# Nanobody substitutions against a response regulatory domain

The target is a response regulatory domain-containing protein from Archangiaceae.

Target sequence: MVEDNEDIREGLTDLLESEGYSVVGTASAEDGLARLRTEVFHLVITDYMLPGENGGWMLEQAEREQRLRDTPAVMITAHPRVKPPPGVRLVHKPLDIDDFLRLVDHSVRPPPRAVGA

Starting nanobody, numbered sequentially rather than by an antibody scheme: EVQLQASGGGLVQAGGSLRLSCAASRSLSSFLRSGWYRQAPGKQRELVASITLYGRTNYPDSVKGRFAISRDNAENTVYLQMNSLKPEDTAVYYCNTLDLNGNVFWGQGTQVTVSS

Backbone model:
């Protein structure tokens, strides 16, 4: 999750962790990209408007570097005319908390099936 | 549009207690985080307590163990219980809320005065 506002980032982290998700929050697109280079995620969520590079840039760079793979990606924006990178879901603000939680639940890559091992 | 009504301030002797209330015009479940801040004359506004939607709290060391933030979703009210008050706690206290879209809503201040 990439969100530059520390208070929102902490609140969303608490919300998602309380719902049972493991969350990595970053304050910038550049830091988000660095995490995508080193870890595998089940969902990537980013704001479009970030200090420095935007969320679209991060997703395009991760795809170019083959670090996004098949991970679902969601980009959130207040801008009406943003075109998302191919395969990225664009969601417009405003959102309420229930809509956000439904978005996450429906977007996250299914967990690996339990193996009868 | 969100309106916050802060109340419960007053004059209290050192070592005493007060409970501040912040009533919201909208359900507290629509906010990621609520907080209490204070501003003494000639100083910048500082956080004294915060609480997230699921109840995680944070306090600066200056008030930790003396202040407790809580919320009542049925009353749409955030509370600040202030115990063992000291003269340096004298300030105007403000509540706020933050939604997931970055909107911050502030209540009007309530004066707390702690006499020695």
């Amino acid at each position: 999750m990439v969100e530059d506002n520390e208070d929102i980032r902490e609140g969303l982290t608490d919300l998602l962790e309380s719902e049972g998700y493991s969350v990595v929050g970053t304050a910038s697109a550049e830091d988000g990209l660095a995490r995508l280079r080193t870890e595998v995620f089940h969902l990537v969520i980013t704001d479009y408007m970030l200090p420095g590079e935007n969320g679209g840039w991060m997703l395009e760079q991760a795809e170019r570097e083959q670090r996004l793979r098949d991970t679902p990606a969601v980009m959130i924006t207040a801008h009406p005319r943003v075109k998302p990178p191919p395969g990225v879901r664009l969601v417009h603000k405003p959102l309420d908390i229930d809509d956000f939680l439904r978005l996450v639940d429906h977007s996250v890559r299914p967990p690996p099936r339990a193996v009868g091992a | 549009e969100v309106q916050l009504q802060a109340s419960g301030g007053g004059l209290v002797q050192a070592g005493g207690s007060l409970r501040l209330s912040c009533a919201a015009s909208r359900s507290l479940s629509s906010f990621l985080r609520s907080g209490w801040y204070r501003q003494a004359p000639g100083k910048q506004r500082e956080l004294v307590a915060s609480i997230t939607l699921y109840g995680r709290t944070n306090y600066p060391d200056s008030v930790k163990g003396r202040f407790a933030i809580s919320r009542d979703n049925a009353e749409n009210t955030v509370y600040l219980q202030m115990n063992s008050l000291k003269p340096e706690d004298t300030a105007v206290y403000y509540c706020n809320t933050l939604d997931l879209n970055g909107n911050v809503f502030w209540g009007q201040g309530t004066q707390v005065t702690v006499s020695s």

All structures and binding outcomes here are computed predictions, and none has been measured.

## CDR1 and CDR3

The first mutant carries Ser29→Lys in the binder's CDR1, where the serine only grazes target Ile97. With this substitution, predicted binding stays about flat, so the starting design remains the incumbent, the best design so far. The lysine also only grazes Ile97, which suggests that it sits too far out for its length or charge to matter.

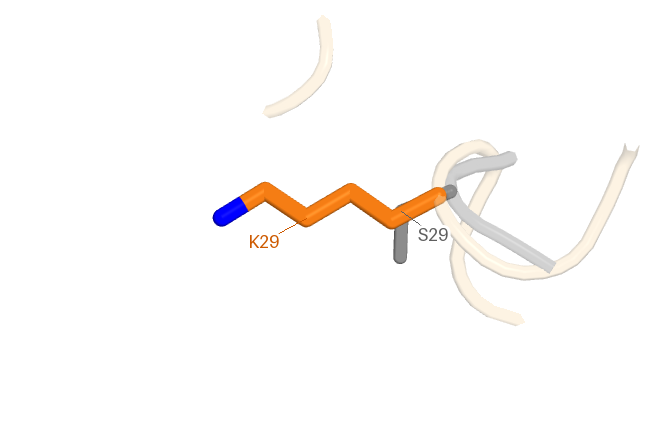
Ser29→Lys is shown with the old side chain gray and the new one orange; target residues, blue in other close-ups, are too distant to be drawn. The close-ups each come from a single predicted structure, whose polar contacts are dashed; the description keeps to bonds found in a majority of the models.

The next mutant pairs Leu32→Phe in CDR1 with Asn101→His in CDR3. The leucine nestles among target Ile8, Gly11, Leu12 and Ile97, while the asparagine rests on target Pro94 and hydrogen-bonds to the backbone of target Leu95. With both substitutions, the binder likely ranks far below the incumbent. No reliable bound arrangement emerges. The phenyl ring may crowd its site, or histidine may miss the hydrogen bond, but the effects cannot be separated.

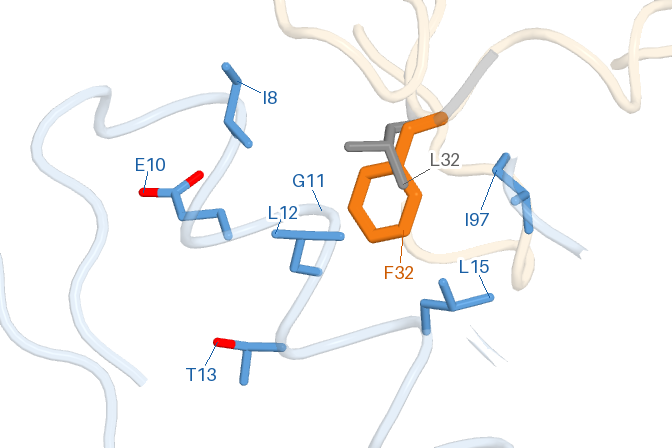
Leu32→Phe is laid onto the incumbent's pose, near target residues including Ile8, Gly11, Leu12 and Ile97.

Asn101→Leu changes only the binder residue that meets target Pro94 and Leu95. This mutant is predicted to bind far worse, and it cannot be placed on the target with confidence. Leucine is close to asparagine in size, but its side chain cannot form hydrogen bonds, so losing the link to the target backbone is a plausible cause.

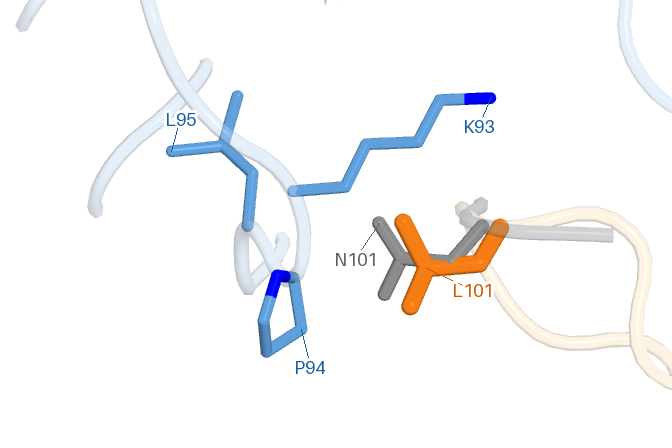
Asn101→Leu is shown beside target Lys93, Pro94 and Leu95.

Leu98→Arg replaces a CDR3 leucine that lies against target Asp7 and Ile8. Compared with the incumbent, the mutant ranks far lower for predicted binding, and its contacts are too uncertain to read. Although arginine could in principle pair with Asp7, a long, charged side chain is probably a poor cover for the hydrophobic Ile8.

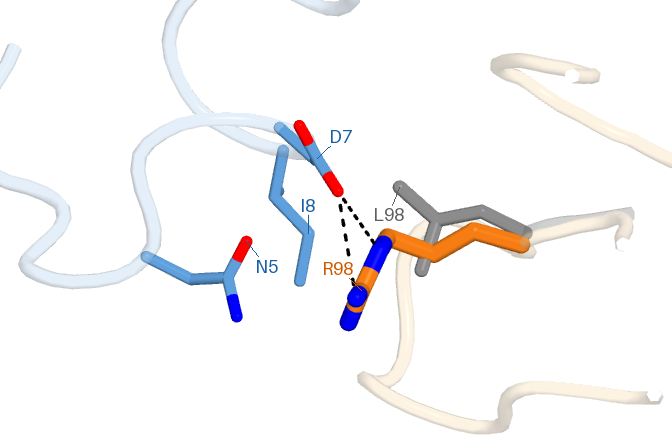
Leu98→Arg is shown with target Asn5, Asp7 and Ile8.

Phe31→Met, Leu100→Met and Asn101→Asp come together. Binder Phe31 brushes target Ile97, binder Leu100 lies along target Leu95, Asp96 and Ile97, and binder Asn101 supplies the bond to the target backbone. Predicted affinity is severely compromised, with no dependable model of the complex. Aspartate keeps asparagine's shape but adds a negative charge and lacks its hydrogen-bond donor. That could explain the loss, though either methionine may contribute.

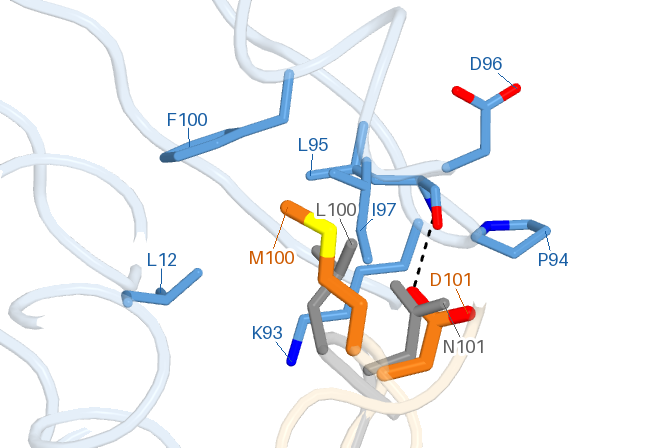
Leu100→Met and Asn101→Asp are shown with target Leu12, Lys93 through Ile97, and Phe100.

## The CDRs across the target's helices and loop

Thr52→Ser and Leu53→Met in CDR2 are combined with Asn101→Glu. The threonine touches and hydrogen-bonds to target Asp14, the leucine leans on target Ile97, and the asparagine meets the target loop at Pro94 and Leu95. If these substitutions are made, binding is expected to fall sharply. The mutant has no trustworthy placement. Given the Asn101→Leu result, losing the asparagine may be enough, so little can be learned about the CDR2 changes.

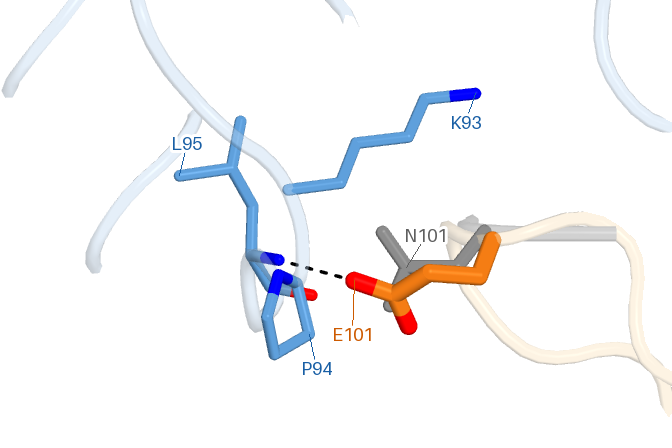
Asn101→Glu is shown beside target Lys93, Pro94 and Leu95.

Leu32→Asn alters only the binder side chain seated among target Ile8, Gly11, Leu12 and Ile97. With it, the binder likely ranks far below the incumbent, and no convincing complex is found. Target Gly11 has no side chain and probably leaves a hollow with hydrophobic walls. An amide buried there would give up its bonds to water and get little back.

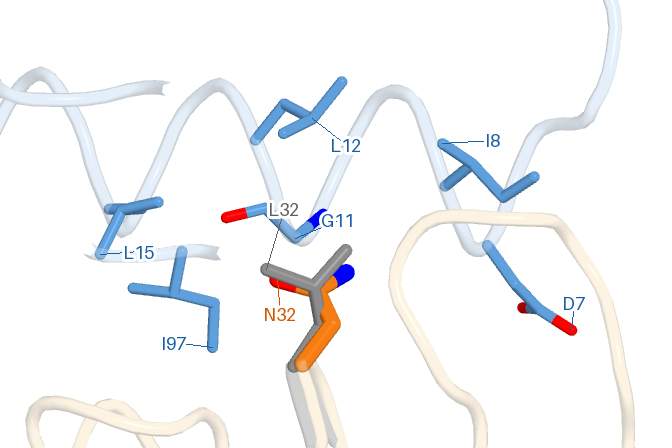
Leu32→Asn is shown among target Asp7, Ile8, Gly11, Leu12, Leu15 and Ile97.

Phe31→Trp enlarges the binder ring that skims target Ile97, and Asn101→Ile replaces the amide bonded to target Leu95. The double mutant is predicted to bind far worse. Its position on the target is unresolved. Isoleucine, like leucine, offers no side-chain hydrogen bond, which fits the earlier reading of position 101 and leaves the tryptophan's effect unknown.

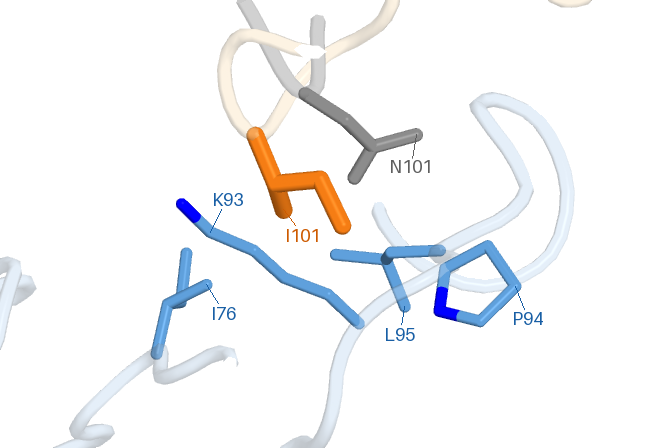
Asn101→Ile is shown with target Ile76, Lys93, Pro94 and Leu95.

Tyr54→Arg, Asp99→Phe and Leu100→Phe span CDR2 and CDR3. The tyrosine lies on target Leu15 and Ser18 and hydrogen-bonds to target Glu19. The aspartate scarcely reaches target Ile8, and the leucine covers target Leu95 through Ile97. Set against the incumbent, this mutant ranks far lower in computed binding. No new contacts can be assigned with confidence. Adjacent phenyl rings might distort or overfill CDR3, but no substitution is tested separately.

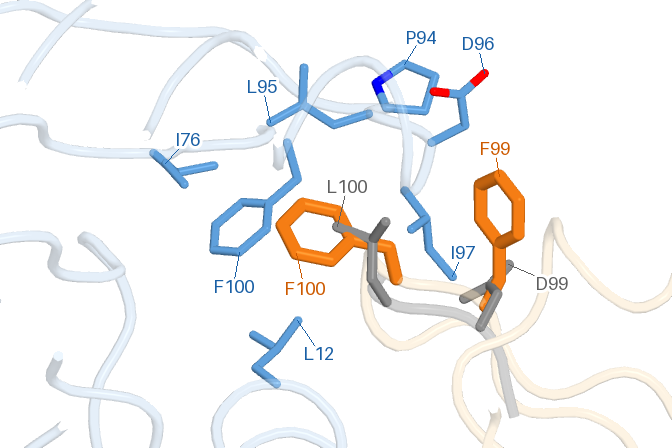
Binder Leu100→Phe and Asp99→Phe are shown with the target's Leu12, Ile76, Pro94 through Ile97, and Phe100.

Ser30→Ala, Tyr54→Trp and Asn101→Leu alter every CDR. The serine makes glancing contact with target Ile97, the tyrosine meets target Leu15, Ser18 and Glu19, and the asparagine holds the target loop. Modelled affinity is greatly reduced, and the binding geometry is uncertain. Asn101→Leu causes a large predicted loss by itself, so this is no verdict on the alanine or tryptophan.

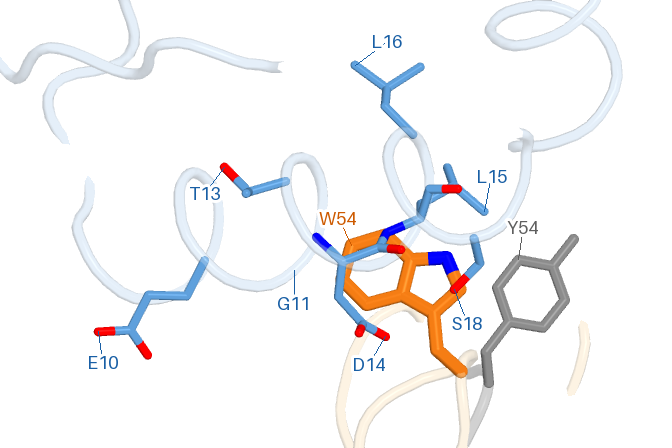
Tyr54→Trp is laid onto the incumbent's pose, near target residues including Asp14, Leu15 and Ser18.

Leu53→Tyr and Gly102→Ala enlarge binder residues that respectively rest on target Ile97 and graze target Ile8. If both are applied, predicted binding stays about level, and neither is carried forward. Binder Tyr53 reaches target Leu15 as well as Ile97, and binder Ala102 settles against Ile8. Meanwhile, binder Leu100 gains target Leu12 but loses Asp96 and Ile97, so gains and losses may cancel.

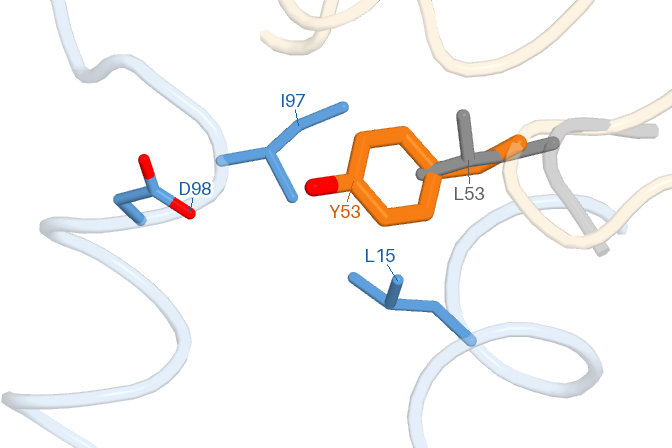
Leu53→Tyr is shown with target Leu15, Ile97 and Asp98.

Tyr54→Arg is next paired with Leu100→Ile. The tyrosine contacts target Leu15, Ser18 and Glu19, and the leucine contacts target Leu95, Asp96 and Ile97. With this pair, the binder likely ranks above the incumbent, and it takes that place.

Binder Arg54 lies along target Asp14, Leu15 and Ser18, hydrogen-bonds to Ser18 and forms a salt bridge with Glu19. Binder Ile100 keeps the leucine's partners and adds the target's Leu12 and Phe100. Elsewhere, binder Arg33 gains packing against target Asp7, while binder Leu32 and Thr52 lose their packing against target Ile97 and Asp14, respectively. Charge pairing on the acidic helix and fuller hydrophobic contact could each explain the gain. Arg54 also appeared in the mutant with adjacent phenylalanines, which now look the likelier cause of that loss.

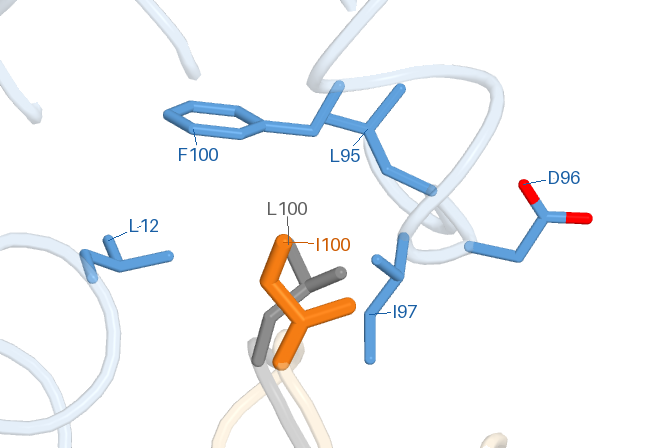
Binder Leu100→Ile is shown with the target's Leu12, Leu95, Asp96, Ile97 and Phe100.

## CDR1 and CDR2 around the acidic helix

Ser29→Val, Arg33→Lys and Gly102→Ala are made on the new incumbent. The serine and glycine only skim target Ile97 and Ile8, respectively, while the arginine lies against target Asp7 and forms a salt bridge with it. This mutant is predicted to bind better, and all three substitutions are kept. Binder Lys33 retains the Asp7 interactions and also pairs with target Glu10, whereas the valine and alanine remain marginal. A lysine shared between neighboring acids is the most visible explanation, although it is not tested alone.

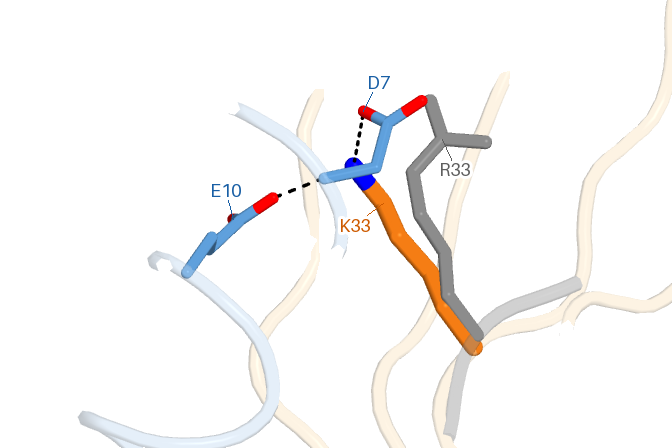
Arg33→Lys is shown with target Asp7 and Glu10.

Arg56→Ile changes a CDR2 residue that rests against target Asp14, though the salt bridge seen between them at the start is absent in the incumbent. Benchmarked against that incumbent, the mutant ranks far lower for predicted binding. The isoleucine hardly reaches Asp14. Binder Thr52 also loses contact with target Glu10, and binder Arg54 loses its packing against target Leu15 and its hydrogen bond to Ser18. The arginine's length and charge may help seat all of CDR2 on this acidic surface.

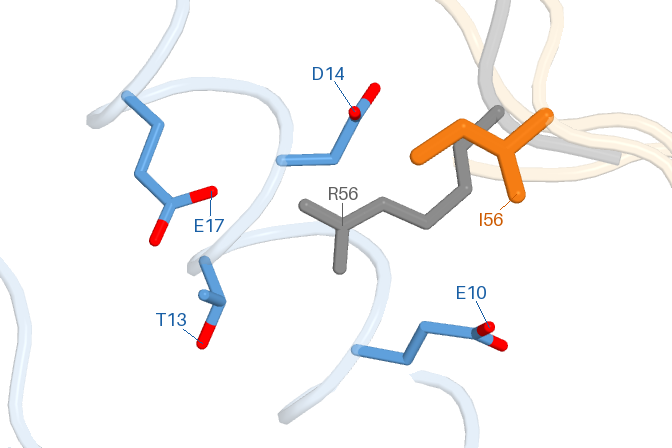
Arg56→Ile is shown with target Glu10, Thr13, Asp14 and Glu17.

Phe31→Tyr adds a hydroxyl to a CDR1 ring that now has no consistent contact with the target. Predicted affinity improves, and this mutant becomes the incumbent. The tyrosine has no consistent contact either, so the contacts do not explain the gain.

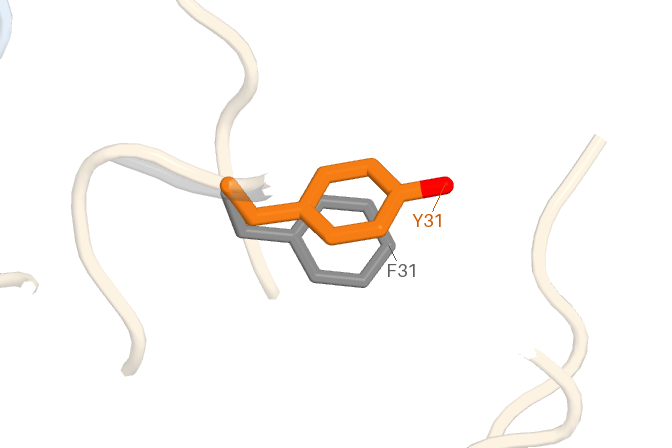
Phe31→Tyr is shown with no target residue near enough to be drawn.

Leu53→Gly removes the CDR2 side chain that leans on target Ile97. If it is applied, binding is expected to drop steeply. The glycine loses Ile97 and merely brushes target Asp14. Lost hydrophobic cover is a likely cause, perhaps with added loop flexibility. This agrees with the earlier tolerated mutant, in which binder Tyr53 still reaches Ile97.

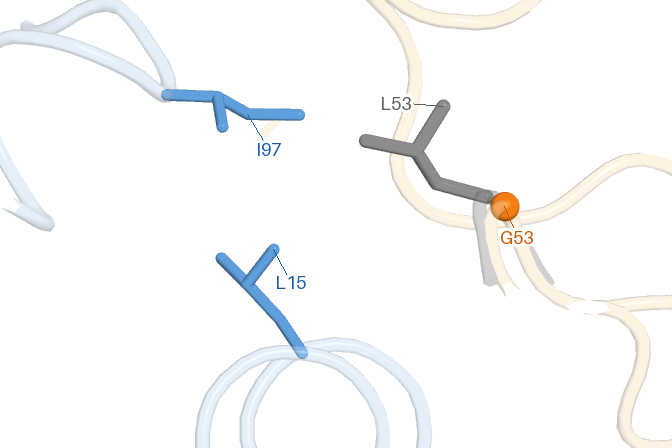
Leu53→Gly is shown with target Leu15 and Ile97.

## The patch around target Ile8 and the CDR2 edge

Leu32→Tyr, Gly55→Leu and Asn101→Thr are made together. In this incumbent the leucine touches target Ile8, Gly11, Leu12 and Ile97, the glycine grazes target Asp14, and the asparagine still bonds to target Leu95. With these substitutions, the binder likely ranks far below the incumbent. No credible bound structure results. Tyrosine may be too large for the hollow and threonine too short for the backbone bond, while replacing glycine could strain CDR2.

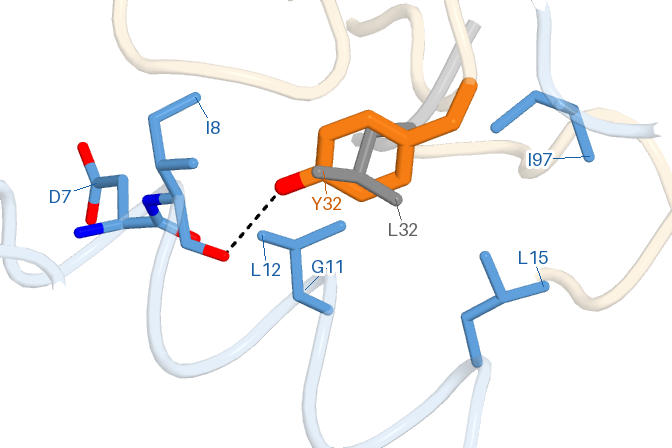
Leu32→Tyr is shown among target Asp7, Ile8, Gly11, Leu12, Leu15 and Ile97.

Leu32→Asn returns alongside Ile100→Leu. Binder Leu32 occupies the hollow by target Gly11, and binder Ile100 touches the target's Leu12, Leu95 through Ile97, and Phe100. The mutant is predicted to bind far worse and cannot be reliably positioned. Leu32→Asn alone causes a large predicted loss in the starting design, so it probably dominates here, and the cost of reverting position 100 remains unknown.

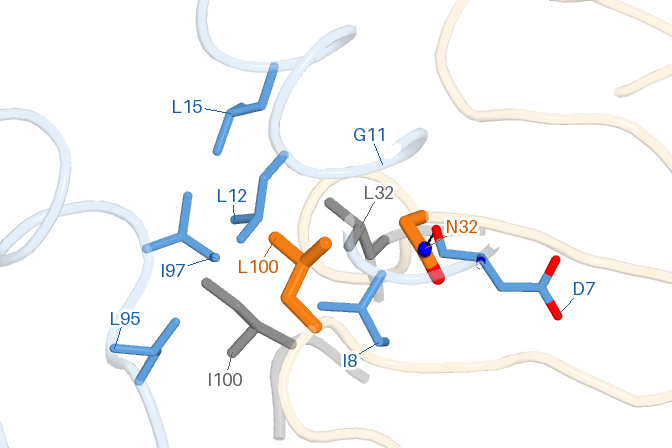
Ile100→Leu and Leu32→Asn are shown near target residues including Ile8, Gly11, Leu12, Leu95 and Ile97.

Gly55→Gln and Leu98→Phe replace the binder glycine that skims target Asp14 and the leucine that covers target Asp7 and Ile8. Compared with the incumbent, the mutant ranks lower for predicted binding and is not kept. The glutamine still only skims Asp14, and the phenylalanine keeps the leucine's partners. The contacts therefore offer no explanation, though a poorer ring fit or backbone strain is possible.

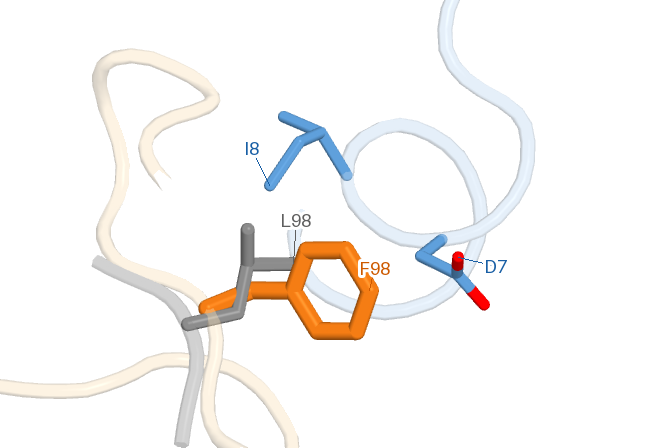
Leu98→Phe is shown with target Asp7 and Ile8.

## The whole interface

The best design overall carries Ser29→Val, Phe31→Tyr, Arg33→Lys, Tyr54→Arg, Leu100→Ile and Gly102→Ala. It is predicted to bind far better than the starting nanobody, and its interface is modelled with moderate confidence.

Final sequence: EVQLQASGGGLVQAGGSLRLSCAASRSLVSYLKSGWYRQAPGKQRELVASITLRGRTNYPDSVKGRFAISRDNAENTVYLQMNSLKPEDTAVYYCNTLDINANVFWGQGTQVTVSS

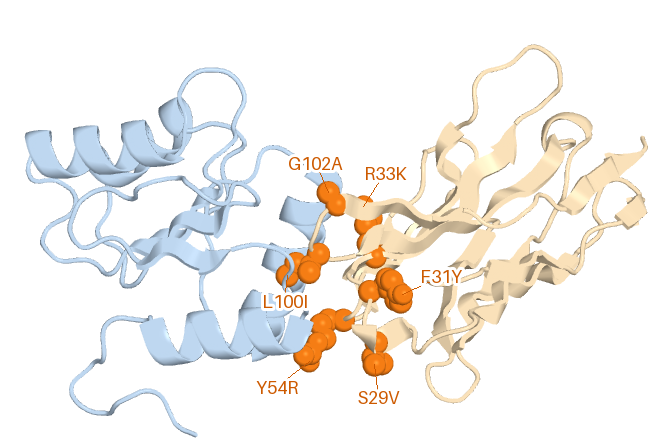
The final complex is shown with the target pale blue, the binder pale orange and the side chains that differ from the start as orange spheres.

The predictions favor aliphatic side chains over the target's hydrophobic patch. Binder Leu32 fits beside target Gly11, binder Leu98 covers target Ile8, and binder Ile100 reaches the target's Leu12 and Phe100. Binder position 53 appears to need enough side chain to cover target Ile97. Beside this patch, binder Asn101 bonds to the backbone of target Leu95. Every mutant lacking it is predicted to bind far worse, although only leucine is tested there alone.

Along the acidic helix, the predictions favor positive charges and hydrogen-bonding groups. Binder Lys33 pairs with target Asp7 and Glu10, binder Arg54 pairs with target Glu19, and binder Arg56 lies against target Asp14. Binder Thr52 and Asn58 hydrogen-bond to target Asp14 and Glu10, respectively. Tyrosine is also preferred to phenylalanine at binder position 31, for no evident structural reason.

The clearest changes to avoid in the binder are a polar amide at 32, arginine at 98, glycine at 53, and a hydrophobic replacement for Arg56 or Asn101. Aromatic rings at 32, 98, 99 and 100 also deserve caution, though they appear only alongside other substitutions.